# Design review: a minibinder for a Streptomyces MarR-type protein

The target was an HTH marR-type domain-containing protein from Streptomyces.

Target sequence: MRSGVAPKLQLVAKESRAFFEEELGRSGVTFATWTVLATLKLEGPMIQRRLAQYLSIEGPTLTRHLETMERRGIVLRTRSGSDRRAVTVEVTPEGDAMYAQIESIALRSHERMLEGISDGEIEQLSRLLEKILANVTAE

Starting binder: MTEAERFLARALRVAIEAAEEIVRRSPGVSLERLIEHIADYFFWGQIERRARRERRPVSAREIAESYREFRAFMRRYIRRYRRRLARR

Computed backbone of the complex, before any changes:
Amino acid sequence: MRSGVAPKLQLVAKESRAFFEEELGRSGVTFATWTVLATLKLEGPMIQRRLAQYLSIEGPTLTRHLETMERRGIVLRTRSGSDRRAVTVEVTPEGDAMYAQIESIALRSHERMLEGISDGEIEQLSRLLEKILANVTAE
Amino acid sequence: MTEAERFLARALRVAIEAAEEIVRRSPGVSLERLIEHIADYFFWGQIERRARRERRPVSAREIAESYREFRAFMRRYIRRYRRRLARR
């Protein structure tokens, strides 16, 4: 029992992420689309270079995602008149609607992951995970 | 208002906006549950980003204290939000 905890946590984390990515994929949405939109909703418009730093992803990778999102009309990229290398990214009204749709998928995915687990068991699990986190971050 | 409280207020405004859009399409879903779900995502994302920025894990004691404060703030914010809707 005790020896299986760490590998179970790693497996659950990996498979839960894959499950969510698959659910997004059925609606033509990538994980990157979700994280870009969430970041822009929270922080407001951003210079593309700073957005890549914020998300901890490579610039060319972010550029490819943004090109797709711009073609779909969910973000707008604008070059500065004074610095043509400075590209500002912002969410469009269609992007706001897409973000809400994505969060609906996220909630449904979360509820499916927790099927058959009572609210009391969820609370206990949360406490146990926090305790494990405390043990592994202690000095 | 502290910087942490300002972050949480921004996160809750975003969560409420998204949740209202979802509920318009699916009226049977709890608005409060949606807001909490979305806001929790922003809270844990903040913890992860802080750990990366400081290149060290955030202590579990700090996390537990911050999460309790976050949950209390969220409950107050949602209560105020409901009262504002009732007045319209």

All structures were modeled, and the effects on binding are computed estimates that have not been tested experimentally.

## 1. E17I

The E17I mutant was predicted to bind far less avidly than its parent, the starting design. In the binder's first helix, Glu17 had formed a salt bridge with target Lys41 while lying near the like-charged target Asp96. Isoleucine removed both the attraction and the repulsion, and no reliable complex emerged. The salt bridge probably outweighed the nearby clash of charges.

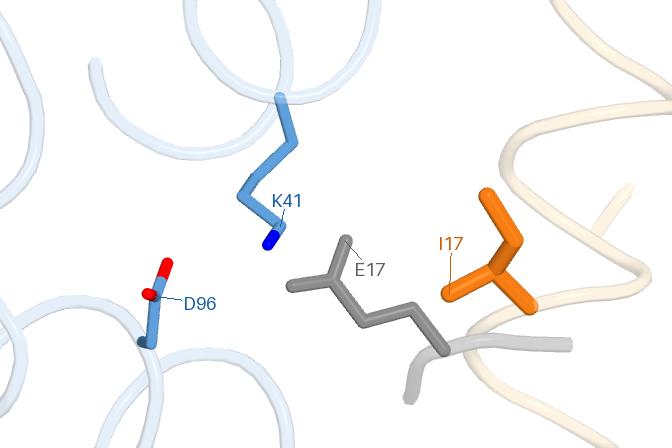
E17I is shown near target Lys41 and Asp96, with the old side chain gray, the new one orange and target residues blue. Here and below, any dashes link polar atoms that lie close in one sampled model; some don't hold up in repeat predictions, and the text doesn't count them.

## 2. R10L and R33K

The modeled effect of R10L with R33K was a large drop in target engagement. Binder Arg10, in helix 1, had hydrogen-bonded to the backbone of target Leu42 and paired with target Glu43. Binder Arg33, in helix 2, had paired with target Glu111. Leucine could make neither of Arg10's bonds, whereas lysine kept its charge, so R10L was the likelier cause of the uncertain docking, though it was not tested alone.

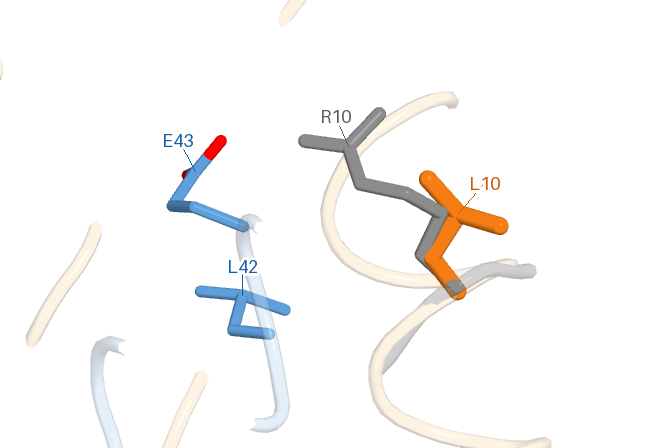
R10L is overlaid on the parent's pose beside target Leu42 and Glu43.

## 3. R10Y

Once R10Y was made, the predicted interaction was severely undermined, and the binder had no well-defined placement. Tyrosine could donate a hydrogen bond but had no positive charge for target Glu43. This single mutation suggested that arginine's charge and flexible reach mattered here.

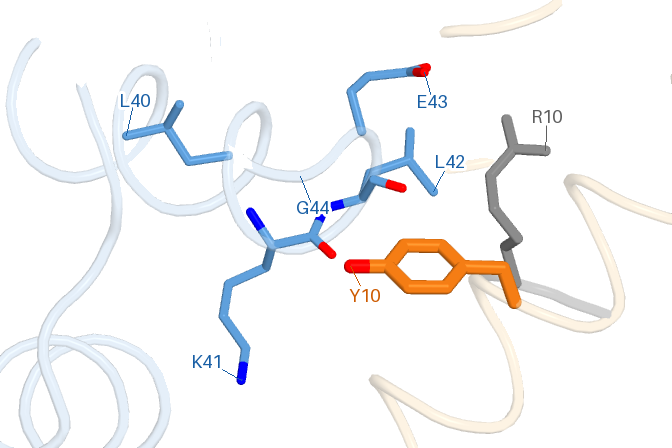
R10Y is overlaid on the parent's pose beside target residues Leu40 to Gly44.

## 4. A18F

A18F on the binder sent computed binding sharply down. Ala18, in helix 1, had rested against target Tyr99, and with phenylalanine the complex could not be modeled convincingly. A methyl group already reached the target, so there was probably no room for a ring.

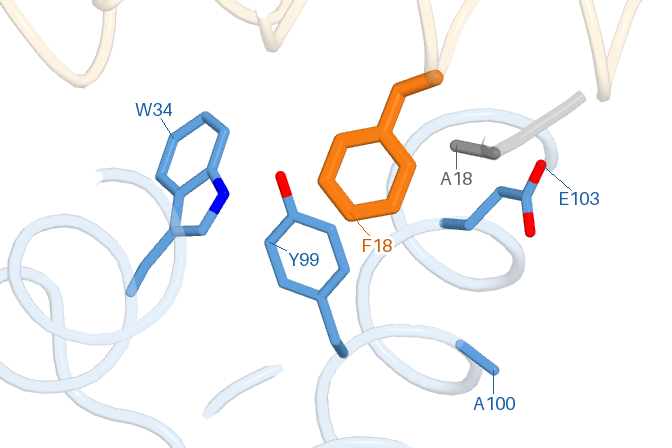
A18F is shown with target Trp34, Tyr99, Ala100 and Glu103.

## 5. Y41M and Y67R

With Y41M and Y67R, the predicted grip was much looser than the parent's. Binder Tyr41, in helix 2, had lain against target Trp34, while binder Tyr67, in helix 3, had only grazed target Glu130. The mutant gave no dependable structure of the complex, leaving it unclear which replacement did the damage.

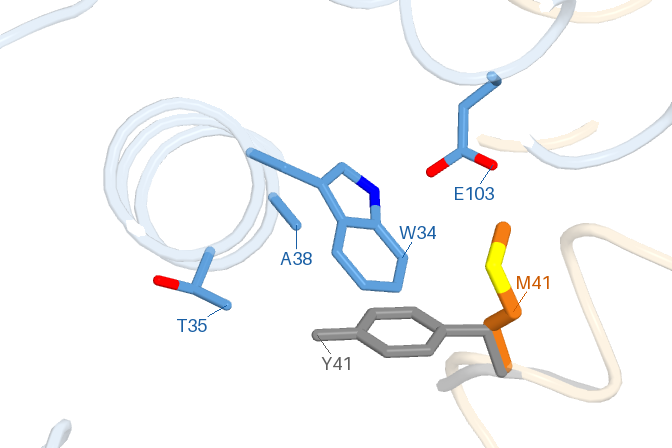
Y41M is overlaid on the parent's pose near target Trp34, Thr35, Ala38 and Glu103.

## 6. Y41W

The Y41W mutant was expected to bind more avidly than the parent. Like tyrosine, the new tryptophan sat against target Trp34, and its broader ring plausibly buried more nonpolar surface. The gain came despite binder Ile63 easing away from target Leu133. This mutant became the parent.

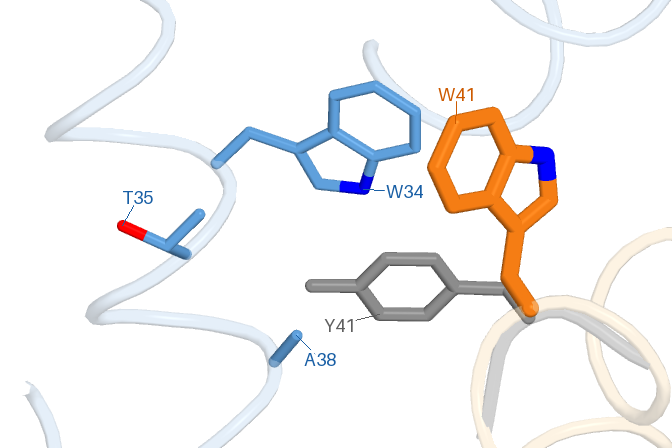
Y41W is shown with target Trp34, Thr35 and Ala38.

## 7. F42Q and I63L

Together, F42Q and I63L reduced predicted engagement. Binder Phe42, in helix 2, had covered target Ala38 and Leu42, whereas glutamine only brushed these and Tyr99. In helix 3, binder Leu63 restored close contact with target Leu133.

Elsewhere, binder Val14 reached target Leu42, and binder Arg49 and Arg52 lost hydrogen bonds to target Tyr54 and Ser56 while gaining contacts with target Leu55. A polar amide on a hydrophobic patch seemed the likeliest cost, but neither mutation was isolated.

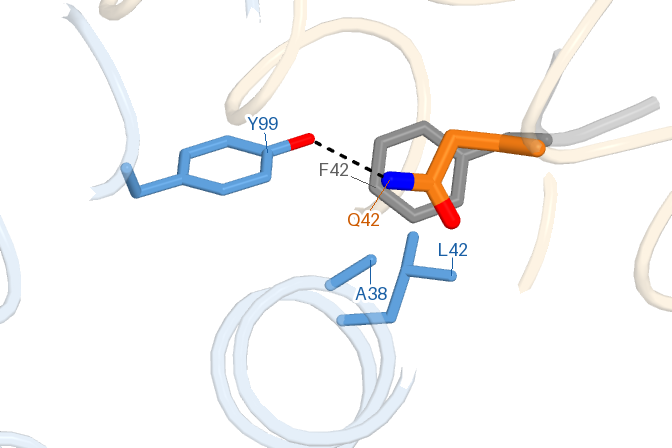
F42Q is shown with target Ala38, Leu42 and Tyr99.

## 8. W41R

With W41R in place, the modeled interaction was greatly weakened. The tryptophan contact with target Trp34 was given up, and no credible binding mode remained. Arginine can stack on aromatic rings, but burying its charge here may have been too costly.

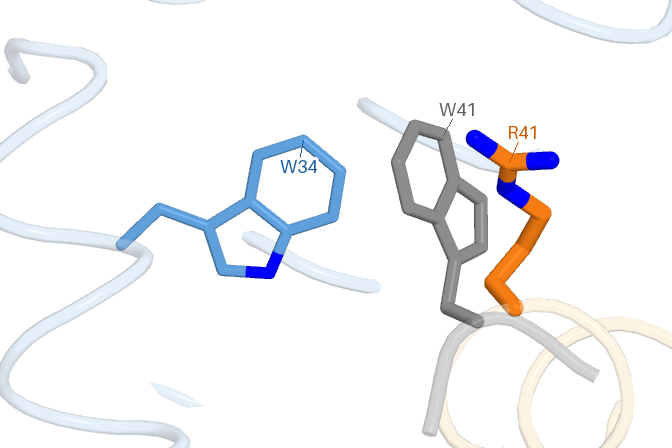
W41R is overlaid on the parent's pose beside target Trp34.

## 9. H37F

H37F moved predicted binding up from the parent. Binder His37, in helix 2, had met target Leu107 and His110. Phenylalanine kept those contacts and also reached target Ala106, suggesting that a nonpolar ring better suited this largely hydrophobic helix face. H37F was carried forward with Y41W.

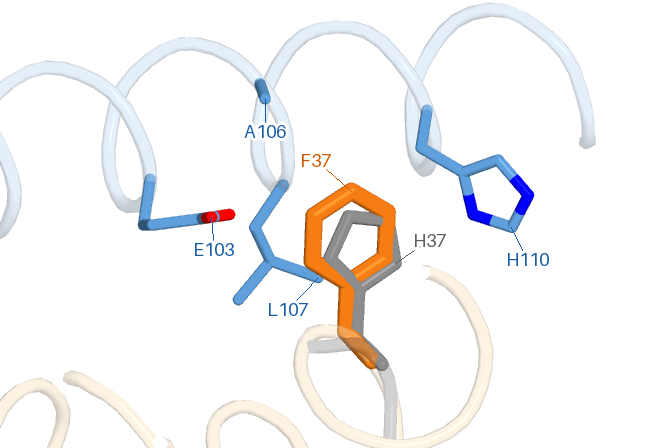
H37F is shown with target Glu103, Ala106, Leu107 and His110.

## 10. L34Y and I38R

The variant with L34Y and I38R, both in helix 2, had a looser predicted grip than the parent. Binder Tyr34 kept leucine's contact with target Leu107 and added a hydrogen bond to target Glu103. Binder Arg38 formed a salt bridge with that same glutamate, where isoleucine had simply packed.

Binder Val29 also reached target Leu107, and binder Arg33 paired with target Asp119, but the salt bridge between binder Glu17 and target Lys41 broke. The bulkier pair may have shifted the binder, giving up more than the new bonds supplied.

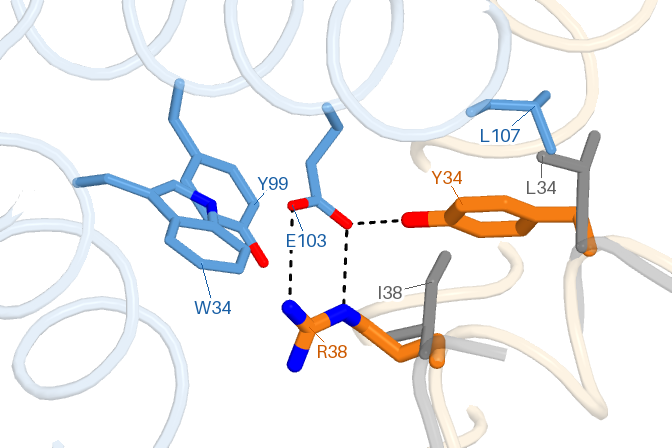
L34Y and I38R are shown near target Trp34, Tyr99, Glu103 and Leu107, with the parent overlaid on the new pose.

## 11. P57V

The P57V mutant was predicted to bind less avidly than the parent. Binder Pro57, in the loop between helices 2 and 3, had leaned on target Thr137, while valine made no consistent contact. Proline's rigidity may have helped hold the loop against the target.

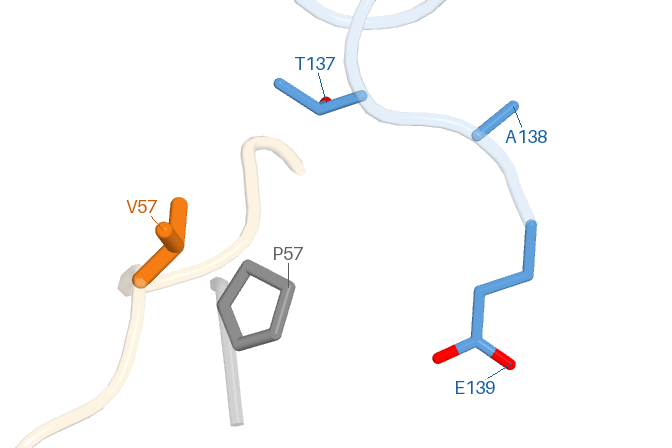
P57V is shown with target Thr137, Ala138 and Glu139.

## 12. V58I

V58I left computed engagement comparable to the parent's. In the same loop, Val58 had only skimmed target Thr137. Ile58 made a backbone hydrogen bond to it, but binder Pro57 lost its contact there. One interaction apparently offset the other, and the parent was kept.

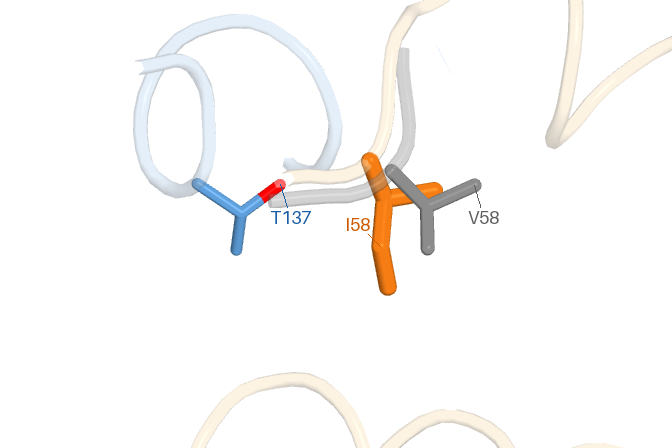
V58I is shown beside target Thr137.

## 13. E21V and A60D

Once E21V and A60D were introduced, the predicted interaction was badly undermined. Binder Glu21, in helix 1, had touched target Ala100, and binder Ala60, in helix 3, had sat against target Ala134. The mutant could not be placed reliably. Valine favors helices poorly, and aspartate put a charge at a small nonpolar contact, so either could have been responsible.

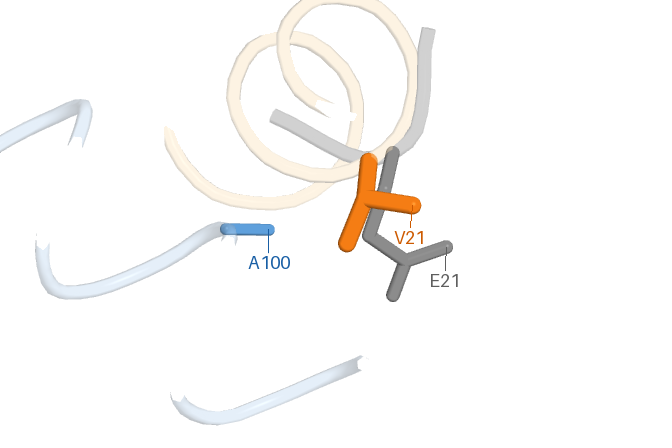
E21V is overlaid on the parent's pose beside target Ala100.

## 14. E17I

E17I, now on the parent carrying Y41W and H37F, again sent modeled binding far down. The salt bridge to target Lys41 was removed, and the docking was again unresolved. The two aromatic replacements evidently could not compensate.

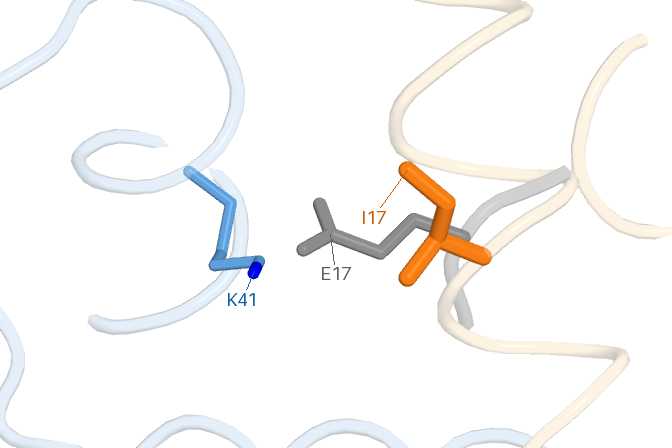
E17I is overlaid on the parent's pose beside target Lys41.

## 15. E21D and R53M

With E21D and R53M, the expected grip was about as tight as before. The shorter binder Asp21 still reached target Ala100, and position 53, in helix 2, made no lasting contact as arginine or methionine. With the contacts essentially unchanged, neither mutation was carried forward.

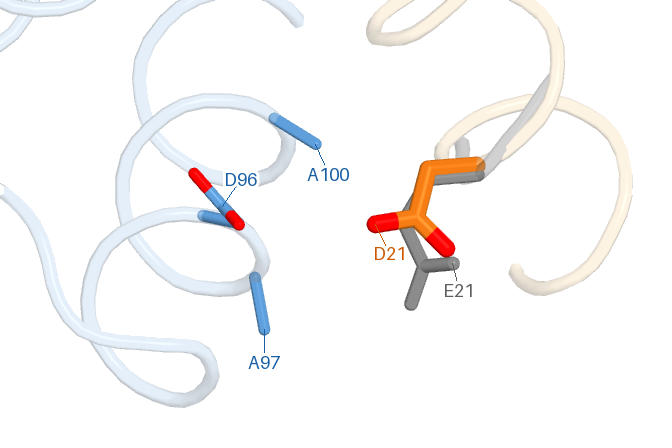
E21D is shown with target Asp96, Ala97 and Ala100.

## 16. A9R and L34A

The mutant with A9R and L34A was predicted to bind far more avidly than the parent. Binder position 9, in helix 1, had no stable target contact before or after. Ala34 only grazed target Leu107, which leucine had met closely. Binder Arg33 gained a salt bridge with target Asp119, and binder Ile22 lost contact with target Ala100.

These contacts did not explain so large a gain. A smaller residue 34 may have let helix 2 settle better, or Arg9 may have acted indirectly. Both mutations entered the parent.

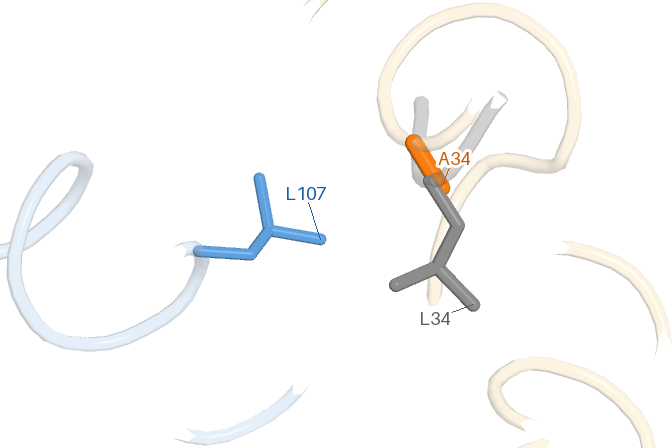
L34A is shown beside target Leu107.

## 17. I38V and W41Q

The pair I38V and W41Q had little effect on predicted engagement. Binder Val38 kept the contact with target Glu103. Binder Trp41 had by now spanned target Phe31 and Trp34, whereas glutamine just brushed Trp34, and the salt bridge from binder Arg33 to target Asp119 disappeared. The contacts did not explain this tolerance, but neither the ring nor that bridge appeared essential in this background. The parent was retained.

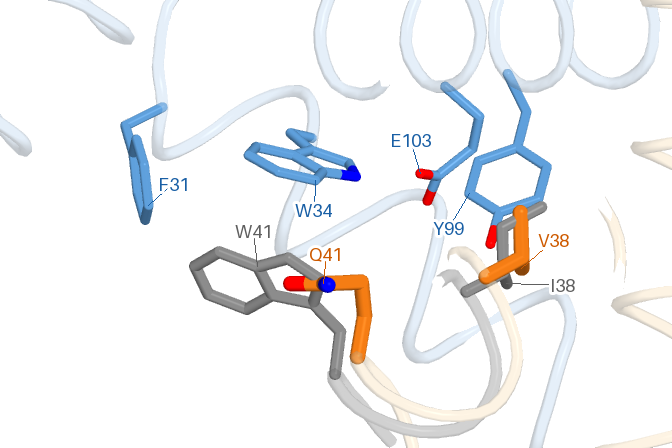
I38V and W41Q are shown with target Phe31, Trp34, Tyr99 and Glu103.

## Final design

The best design was mutant 16, carrying A9R, L34A, H37F and Y41W. It had a confidently modeled interface and was predicted to bind far better than the starting design.

Final binder: MTEAERFLRRALRVAIEAAEEIVRRSPGVSLERAIEFIADWFFWGQIERRARRERRPVSAREIAESYREFRAFMRRYIRRYRRRLARR

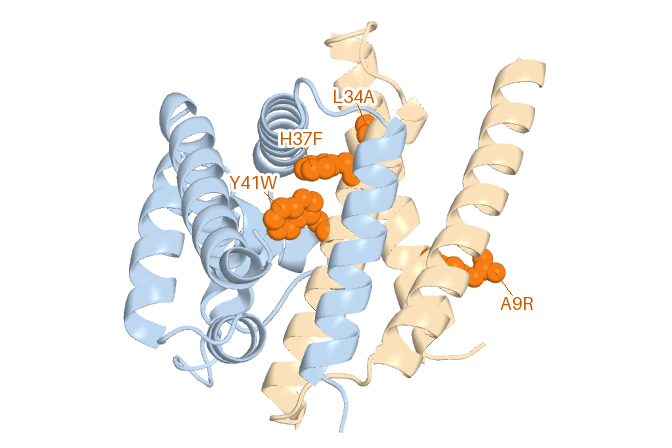
The final complex is shown with the target pale blue, the binder pale orange and the mutated side chains as orange spheres.

## What this target wants from a binder

In binder helix 1, the predictions favored arginine at 10 for target Glu43 and the Leu42 backbone, glutamate at 17 for target Lys41, and a small residue at 18 against target Tyr99. Removing either charge or placing a ring at 18 was very costly.

In helix 2, they favored phenylalanine at 37 over target Ala106, Leu107 and His110, and tryptophan at 41 against target Phe31 and Trp34. Position 41 tolerated glutamine alongside I38V in the last parent, while arginine fared very poorly in an earlier one. Paired mutations gave weaker support for phenylalanine at 42, alanine at 34 with arginine at 9, and a modest aliphatic residue at 38.

Farther along, the models preferred proline at 57 by target Thr137 and, tentatively, alanine at 60 against target Ala134. They argued against trading an established interaction such as the Glu17 salt bridge for new bonds from bulky side chains around target Glu103.